# Side-chain substitutions in a minibinder against a PadR domain protein

The target was the transcription regulator PadR N-terminal domain-containing protein.

Target sequence: MAPTHQPELDEWLEHKVSSWVETYKKAMLTPTVLAIVEAHETLTVQELNSRIEADMGWQLTERGLYRTIKRLEDSEFLSITSEEAPRTGAKRKVISLSPLGSRMLAGVRQNLVQLPS

Starting minibinder: MSRREITARVLERELRDLEDMADFLLELGNPFAPESVERLDELIGRAKEALERFKRDGSAENYAEVARLNAEIRAILERELDEAEARR

A model of the two together, with the target as the first chain:
Amino acid sequence: MAPTHQPELDEWLEHKVSSWVETYKKAMLTPTVLAIVEAHETLTVQELNSRIEADMGWQLTERGLYRTIKRLEDSEFLSITSEEAPRTGAKRKVISLSPLGSRMLAGVRQNLVQLPS
Amino acid sequence: MSRREITARVLERELRDLEDMADFLLELGNPFAPESVERLDELIGRAKEALERFKRDGSAENYAEVARLNAEIRAILERELDEAEARR
């Protein structure tokens, strides 16, 4: 039930919008990650994290980023290989978009809607 | 596939996922405590050895050893994740 007092109503609305925005971010995370990887051909884990923040303003926790990358690899939407870094020789994971991931992203893009005006 | 082979695959996947988690944290630039690095190296090595023994003999003892080692590795990694997030 919405409050009728103006300051409490404003606070309630801010909460409702914020909750919806969090739901939107969760739903859009998969297509956003896939689109970023598509645009850059291949990325390291650190580069992907930096691009999510730069392009969307989202800062994922380490657990959130790990779960997202792992889920997308398990679903075969991302391909991940290990290679040695050119200058240091240290191992790093290289992330690319799989053919299935590309098809998933295309399907999402075909179903995005704009609010009516 | 036999029950031993199924069980071995489950244990091996769990260990691989734990190693992936450790690599992930390091790739993001999160240094582990020095004692955690040494302990993780020891535990992972022991877990791999116990897993190979379990593949050979299917014993309850070797199964329990792998499961115990995997659980200890996970506990260390979860603590390192907590510390990394607390530094933010």

All structures and binding outcomes described here were computed, and none was measured.

## The first helix and the flanking acidic residues

In the first trial, the starting design served as the baseline, and when edited by Asn30Lys + Asp82Phe it was predicted to bind less strongly. Binder Asp82, on the third helix, had formed a salt bridge with target Arg63, whereas the binder's loop residue Asn30 had only grazed target Glu62. The variant could not be placed on the target with confidence. The loss of the acid was a plausible cause, although the substitutions were not tested apart.

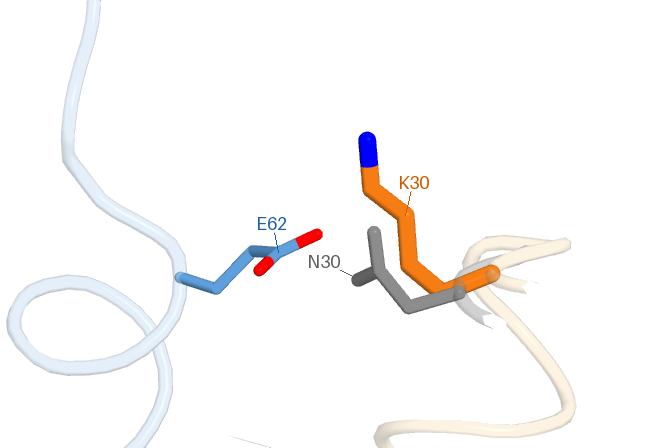
Asn30Lys beside target Glu62, with the old side chain in gray, the new one in orange and the target in blue. Only one of the repeated predictions is pictured each time, with dashes for its possible hydrogen bonds; only those that persist from model to model count as bonds in the text.

Once Met21Glu + Glu85His was in the sequence, the expected affinity was lower. Binder Met21 had rested against target Tyr66, and binder Glu85 had lain along target Thr61 and Glu62 while holding target Arg63 through a salt bridge and a hydrogen bond to its backbone. No reliable arrangement emerged for the variant. Either a charge against the aromatic ring or the removal of the arginine's partner could have been responsible.

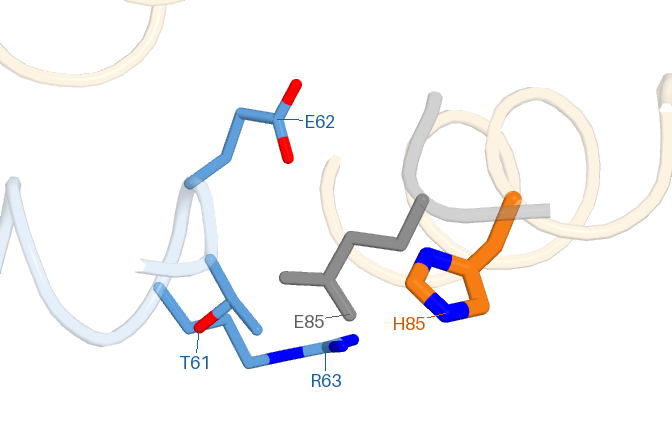
Glu85His near target Thr61, Glu62 and Arg63, with the variant laid onto the earlier design's pose.

Glu27Phe, tried alone, was computed to be unfavorable. Binder Glu27 had lain against target Arg92 and Lys93 and formed a hydrogen bond to the backbone of the latter. Phenylalanine has neither a side-chain oxygen for that bond nor a charge to complement this basic strand, which may explain why the binder's position became uncertain.

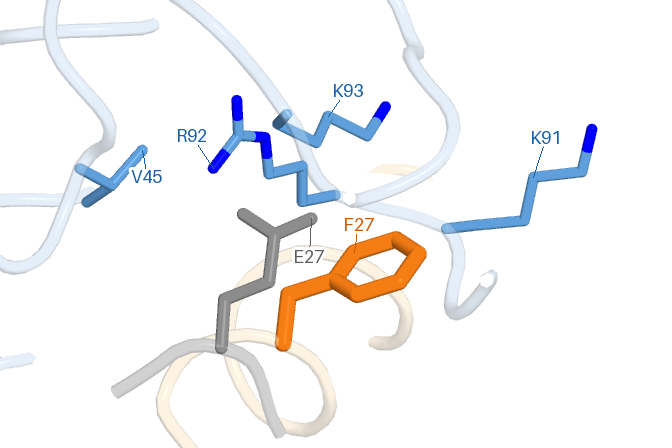
Glu27Phe among target Val45, Lys91, Arg92 and Lys93.

Phe24Met, placed in the baseline, appeared to favor predicted binding and was carried forward. The binder's phenylalanine had contacted target Val45, Glu62, Leu65 and Tyr66, while methionine kept Val45 and Tyr66 and reached target Ile69 and Lys93. Nearby, binder Asp23 gained a salt bridge with target Lys93, and binder Glu27 a hydrogen bond to the backbone of target Gln46. A flexible hydrophobic side chain may have let the first helix settle better than a rigid ring did. The gain came even though binder Asp20 approached the like charge of target Glu73 and binder Glu85 lost its bond to the backbone of target Arg63.

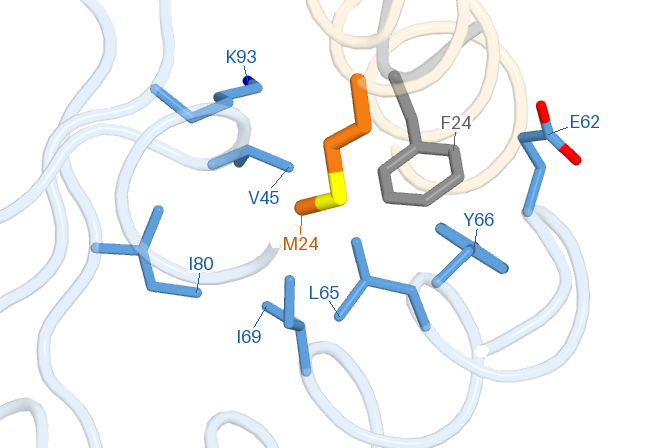
Phe24Met with surrounding target residues, including Val45, Tyr66, Ile69 and Lys93.

When the new baseline was edited by Glu85Ala + Arg88Trp, it was predicted to bind far less strongly. Binder Glu85 had paired with target Arg63, and binder Arg88 had paired with target Glu62 while touching target Thr61. Neither replacement carries a charge, and the model found no convincing placement. The binder's C-terminal end probably depended on charge complementarity, though the share of each position was unresolved.

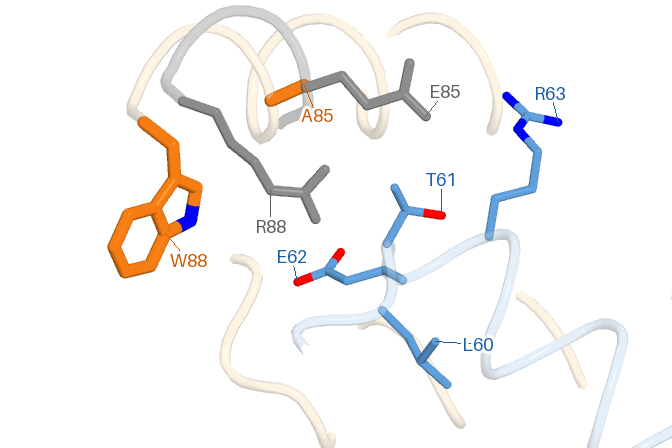
Glu85Ala + Arg88Trp opposite target Leu60, Thr61, Glu62 and Arg63.

## The edge at target Lys70 and Asp74

With Arg13Lys + Ala33Ser in the sequence, modelled affinity was higher, and both substitutions entered the baseline. Binder Lys13 preserved the salt bridge that arginine had made with target Asp74, and binder position 33 had no persistent target contact before or after. Binder Leu81 also lost its contact with target Glu62. These contacts did not explain the improvement.

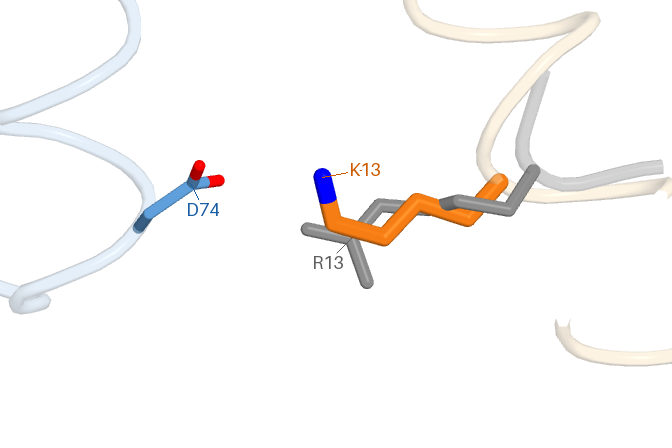
Arg13Lys facing target Asp74.

Asp17Gln + Gly29Ala was predicted to be strongly unfavorable. Binder Asp17 had made a salt bridge with target Lys70 and a backbone hydrogen bond to target Tyr66, but glutamine merely brushed the tyrosine. Binder position 29 stayed clear of the target. The bridge from binder Lys13 to target Asp74 also disappeared, as did the hydrogen bond from binder Glu27 to the backbone of target Lys93. Neutralizing the aspartate may have loosened the whole helix, although an effect of replacing the flexible loop glycine could not be excluded.

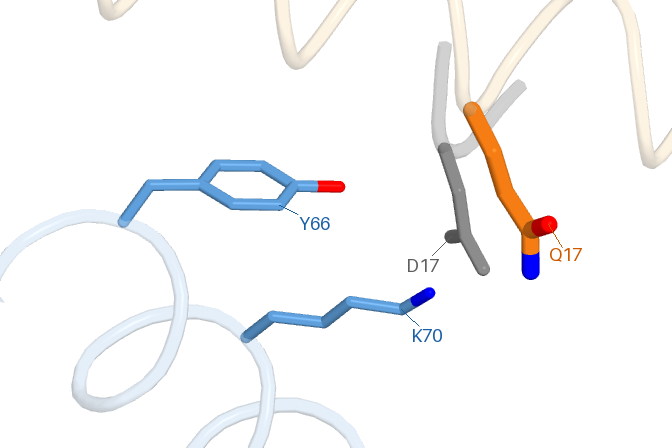
Asp17Gln beside target Tyr66 and Lys70.

Lys13His + Gly29Leu seemed detrimental to computed binding. Histidine, shorter than lysine and mostly neutral, no longer engaged target Asp74. The new binder Leu29 reached target Glu62, but binder Leu25 lost its contact there, and the hydrogen bonds from binder Asp17 to target Tyr66 and from binder Glu27 to target Lys93 were lost. The result was consistent with a need for a positive charge at binder position 13, without isolating it.

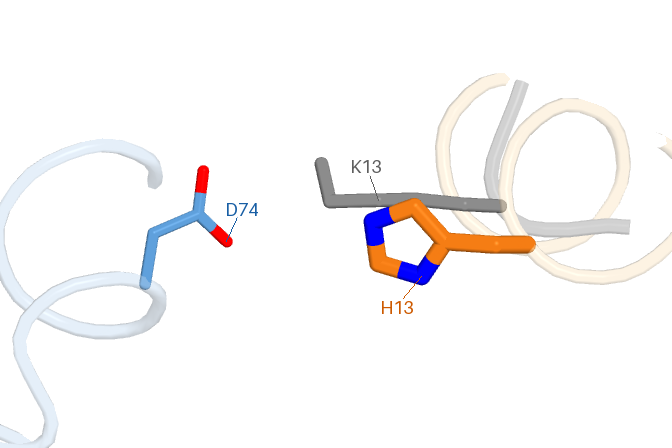
Lys13His near target Asp74.

## The third helix and the patch around target Arg63

Edited by Asn62Asp + Ile73Met, the binder was expected to bind about as strongly as before, and the baseline was retained. Both positions lay on the binder's third helix, and neither had lasting contact with the target in either form, which fitted the neutral result.

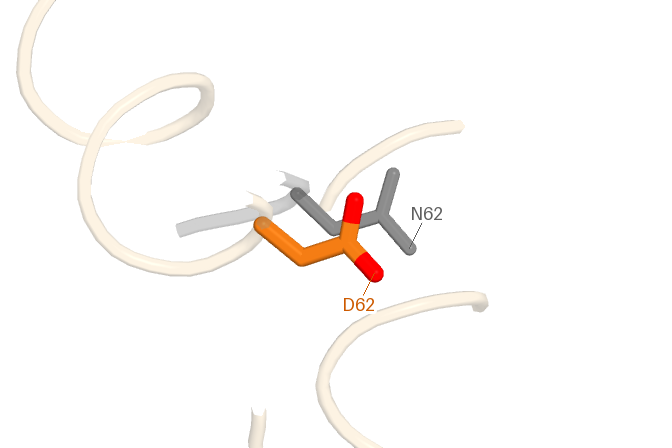
Binder Asn62Asp, with no target residue near enough to be drawn.

After Leu25Phe + Glu85Asp was introduced, predicted affinity was essentially unchanged, and the pair was not kept. Binder Phe25 added target Tyr66 to leucine's contact with target Glu62, and binder Asn30 gained a hydrogen bond to that glutamate. Binder Asp85 still bridged to target Arg63, though it lay near the like charge of target Glu62. Either the shorter acid was an adequate substitute, or small gains and losses cancelled.

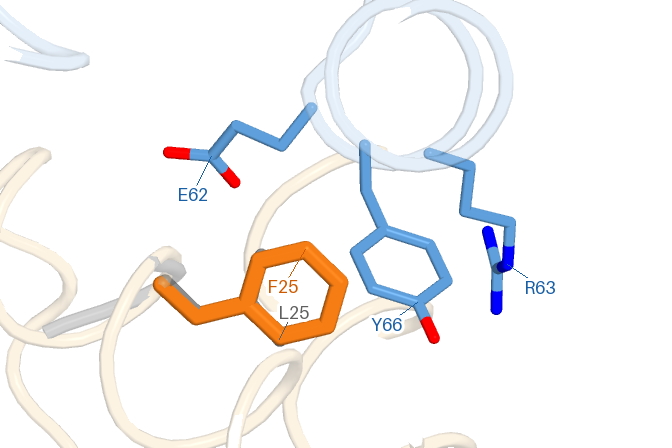
Leu25Phe next to target Glu62, Arg63 and Tyr66.

Against this target, Lys13Asn + Arg88Lys was modelled as highly unfavorable. Binder Asn13 lost the salt bridge with target Asp74. Binder Lys88, despite keeping a positive charge, did not reproduce arginine's bridge with target Glu62 and only skimmed target Thr61. Losing charge pairs at opposite ends of the interface together could account for the size of the decline.

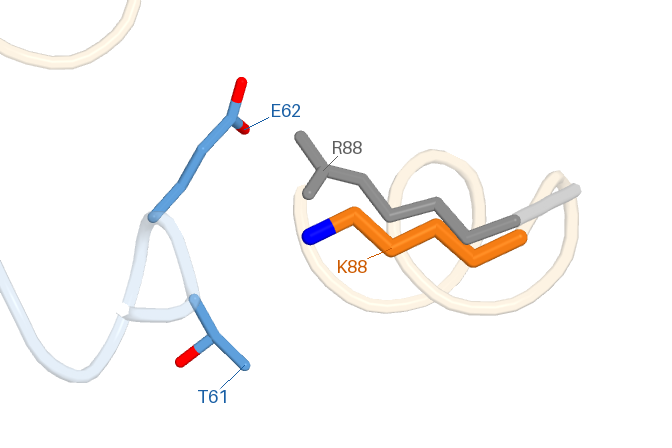
Arg88Lys near target Thr61 and Glu62.

In the baseline, Gly29Ser + Leu81Asn appeared very damaging to predicted binding. Binder Ser29 gained a hydrogen bond to target Glu62. However, where binder Leu81 had lain against target Arg63, asparagine made only glancing contact, and the salt bridge from binder Glu85 to that arginine vanished. Leucine may have supported the arginine's aliphatic stem and so positioned its charged end, though the loop substitution could also have contributed.

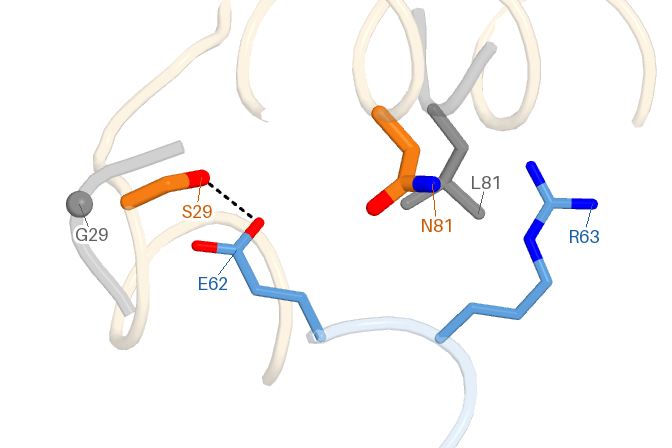
Gly29Ser + Leu81Asn around target Glu62 and Arg63.

## The surface at target Tyr66 and Val45 and its margins

When the binder carried Met21Leu + Asn70Leu, it was predicted to bind more strongly, and this variant became the baseline. Binder Leu21 rested on target Tyr66 as methionine had, while binder position 70 remained away from the interface. The surrounding packing shifted: binder Leu28 exchanged target Glu62 for Gln46, binder Leu81 reached target Glu62, binder Glu85 reached target Thr61, and binder Met24 left target Lys93. Leucine suits a helix better than asparagine does, so the benefit might have been indirect, and neither substitution could be credited alone.

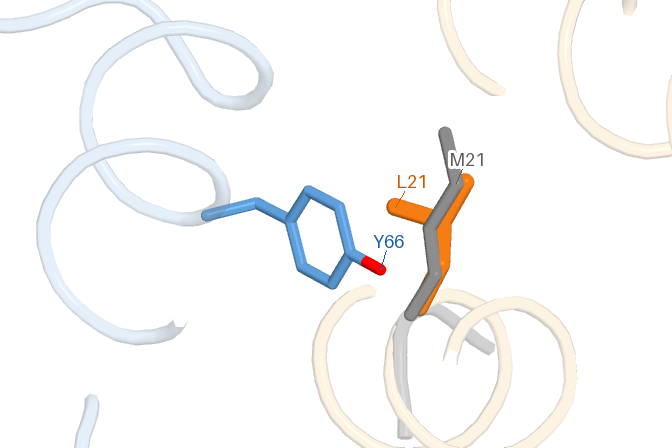
Met21Leu against target Tyr66.

Once Ser2Thr + Asn30His was added, computed affinity rose, and both substitutions were carried forward. Binder position 2 had no consistent target contact in either form, and binder His30 gave up asparagine's faint contact with target Glu62. Binder Glu85 also withdrew from that glutamate, losing packing and a hydrogen bond to its backbone but escaping a like charge. Reduced repulsion was a possible reason, although the contacts offered no firm explanation.

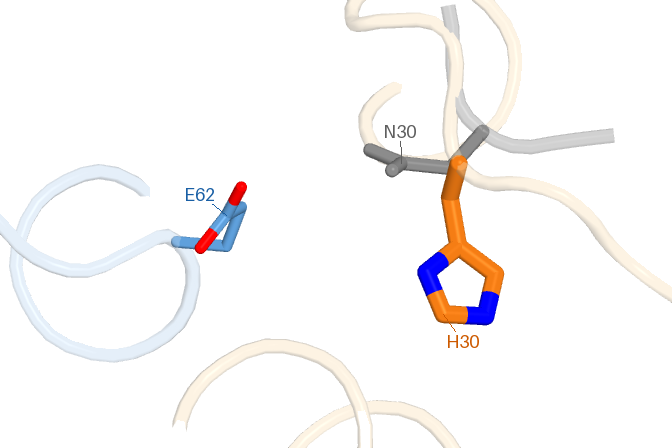
Asn30His in the vicinity of target Glu62.

The prediction for Leu21Tyr + Glu85Met was strongly unfavorable. Binder Tyr21 still lay against target Tyr66, but binder Met85 scarcely reached target Arg63, where glutamate had made a salt bridge while also touching target Thr61. New contacts from binder Met24 to target Lys93 and from binder His30 to target Glu62 did not compensate. Every variant lacking an acid at binder position 85 had fared worse, which suggested that the charge mattered, though each carried a second substitution.

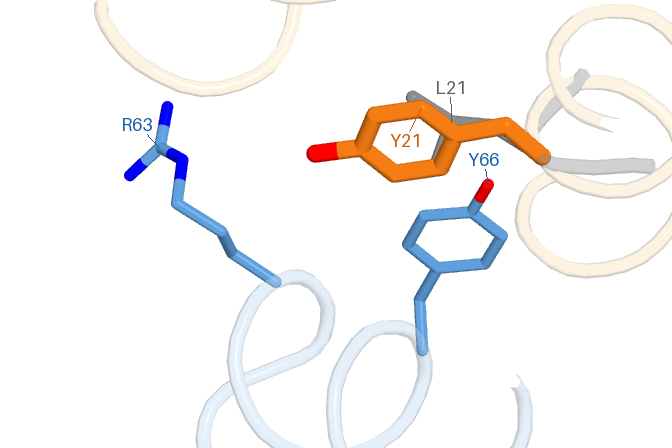
Leu21Tyr beside target Arg63 and Tyr66.

Leu21Trp, placed alone in the baseline, seemed to weaken modelled binding. Tryptophan kept the contact with target Tyr66, and hydrogen bonds appeared from binder His30 to target Glu62 and from binder Glu78 to target Arg63, while binder Glu85 came away from target Thr61. The large ring may have altered how the helices sat on the target. By extension, the tyrosine might have contributed to the preceding loss.

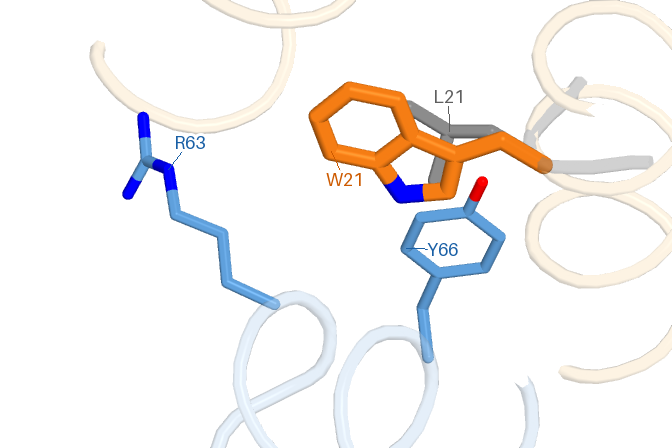
Leu21Trp beside target Arg63 and Tyr66.

Edited by Leu28His, the binder was expected to bind much less strongly. Binder Leu28 had nestled against target Val45, Gln46 and Leu65, whereas histidine retained only Gln46. Binder Glu27 also lost its hydrogen bond to the backbone of target Val45, although binder His30 gained one to target Glu62. As the only substitution, the polar ring was evidently a poor replacement, probably because the target's valine and leucine called for a nonpolar partner.

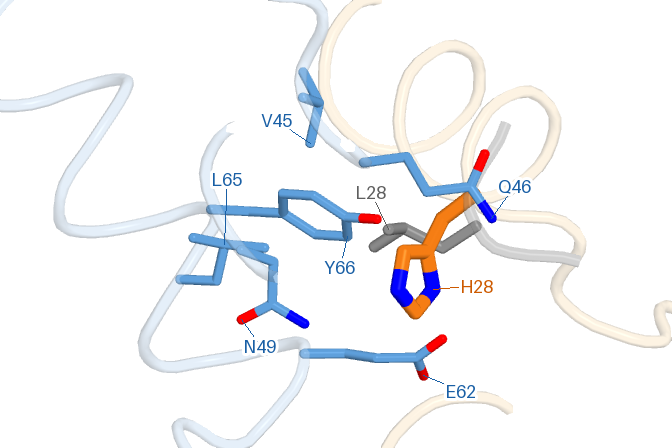
Leu28His among target residues including Val45, Gln46, Glu62 and Leu65.

With Met24Glu + Glu27Phe in place, predicted affinity was far lower. Binder Met24 had covered target Val45 and Tyr66, and binder Glu27 had bonded to the backbones of target Val45 and Lys93. No trustworthy complex was obtained. Glu27Phe had already been harmful alone in an earlier baseline, and placing a carboxylate on a hydrophobic surface plausibly added to the damage.

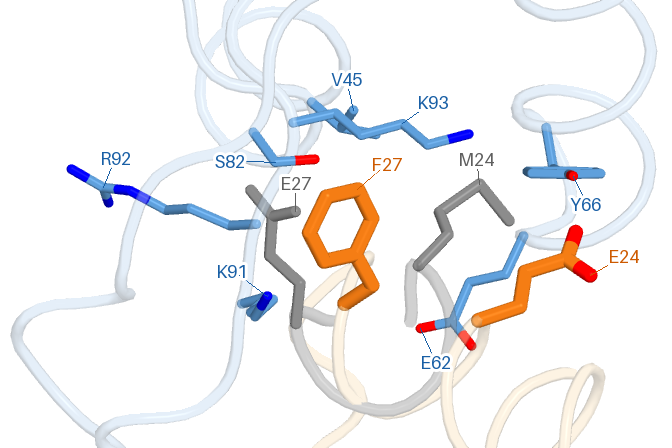
Met24Glu + Glu27Phe with target residues including Val45, Tyr66, Arg92 and Lys93.

Leu21Met + Lys48Arg appeared inconsequential for computed binding, and the baseline stood. Binder Met21 contacted target Tyr66 as leucine had, binder position 48 held no stable target contact, and binder His30 gained packing and a hydrogen bond with target Glu62. Methionine and leucine thus looked roughly interchangeable, a further reason for caution in attributing the earlier gain to Met21Leu.

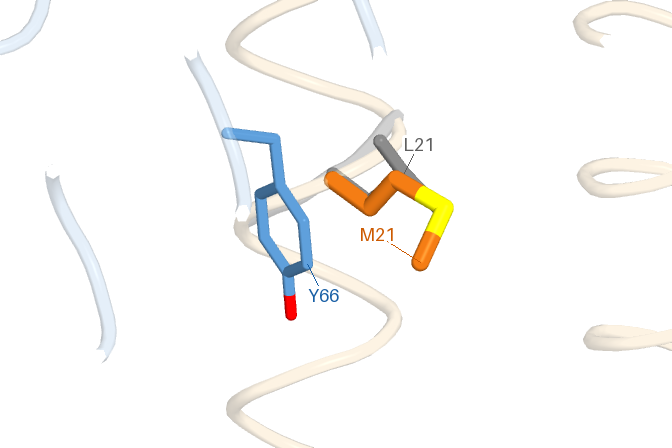
Leu21Met against target Tyr66.

## The interface as a whole

The best design combined Ser2Thr + Arg13Lys + Met21Leu + Phe24Met + Asn30His + Ala33Ser + Asn70Leu. Its interface was modelled with confidence, and its predicted binding was far better than that of the starting design.

Final minibinder: MTRREITARVLEKELRDLEDLADMLLELGHPFSPESVERLDELIGRAKEALERFKRDGSAENYAEVARLLAEIRAILERELDEAEARR

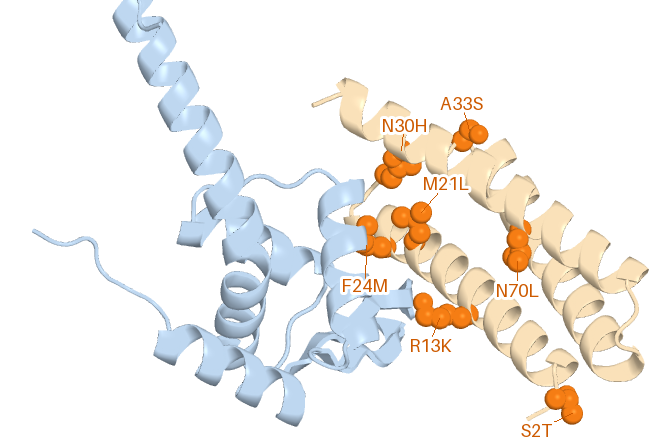
The final complex, with the target in pale blue, the binder in pale orange and the side chains that differ from the start as orange spheres.

The predictions favored a first helix with nonpolar side chains of moderate size at its center: leucine or methionine at binder position 21 against target Tyr66, methionine at 24 against target Val45 and Tyr66, and leucine at 28 against target Val45 and Leu65. Single substitutions argued against tryptophan at 21, phenylalanine at 24 or 27, and especially histidine at 28.

Around this center, the predictions favored complementary charges, though much of the evidence came from paired substitutions. Binder Lys13 met target Asp74, binder Asp17, Asp20 and Asp23 faced the basic patch of target Lys70 and Lys93, and binder Glu27 held the backbone of target Val45 and Lys93. On the third helix, binder Glu78, Asp82 and an acid at 85 surrounded target Arg63, supported by binder Leu81, with binder Arg88 beside target Thr61. Variants that removed such charges or made the nonpolar contacts polar fared worse, and an added hydrogen bond from the binder's loop to target Glu62 never accompanied a predicted improvement.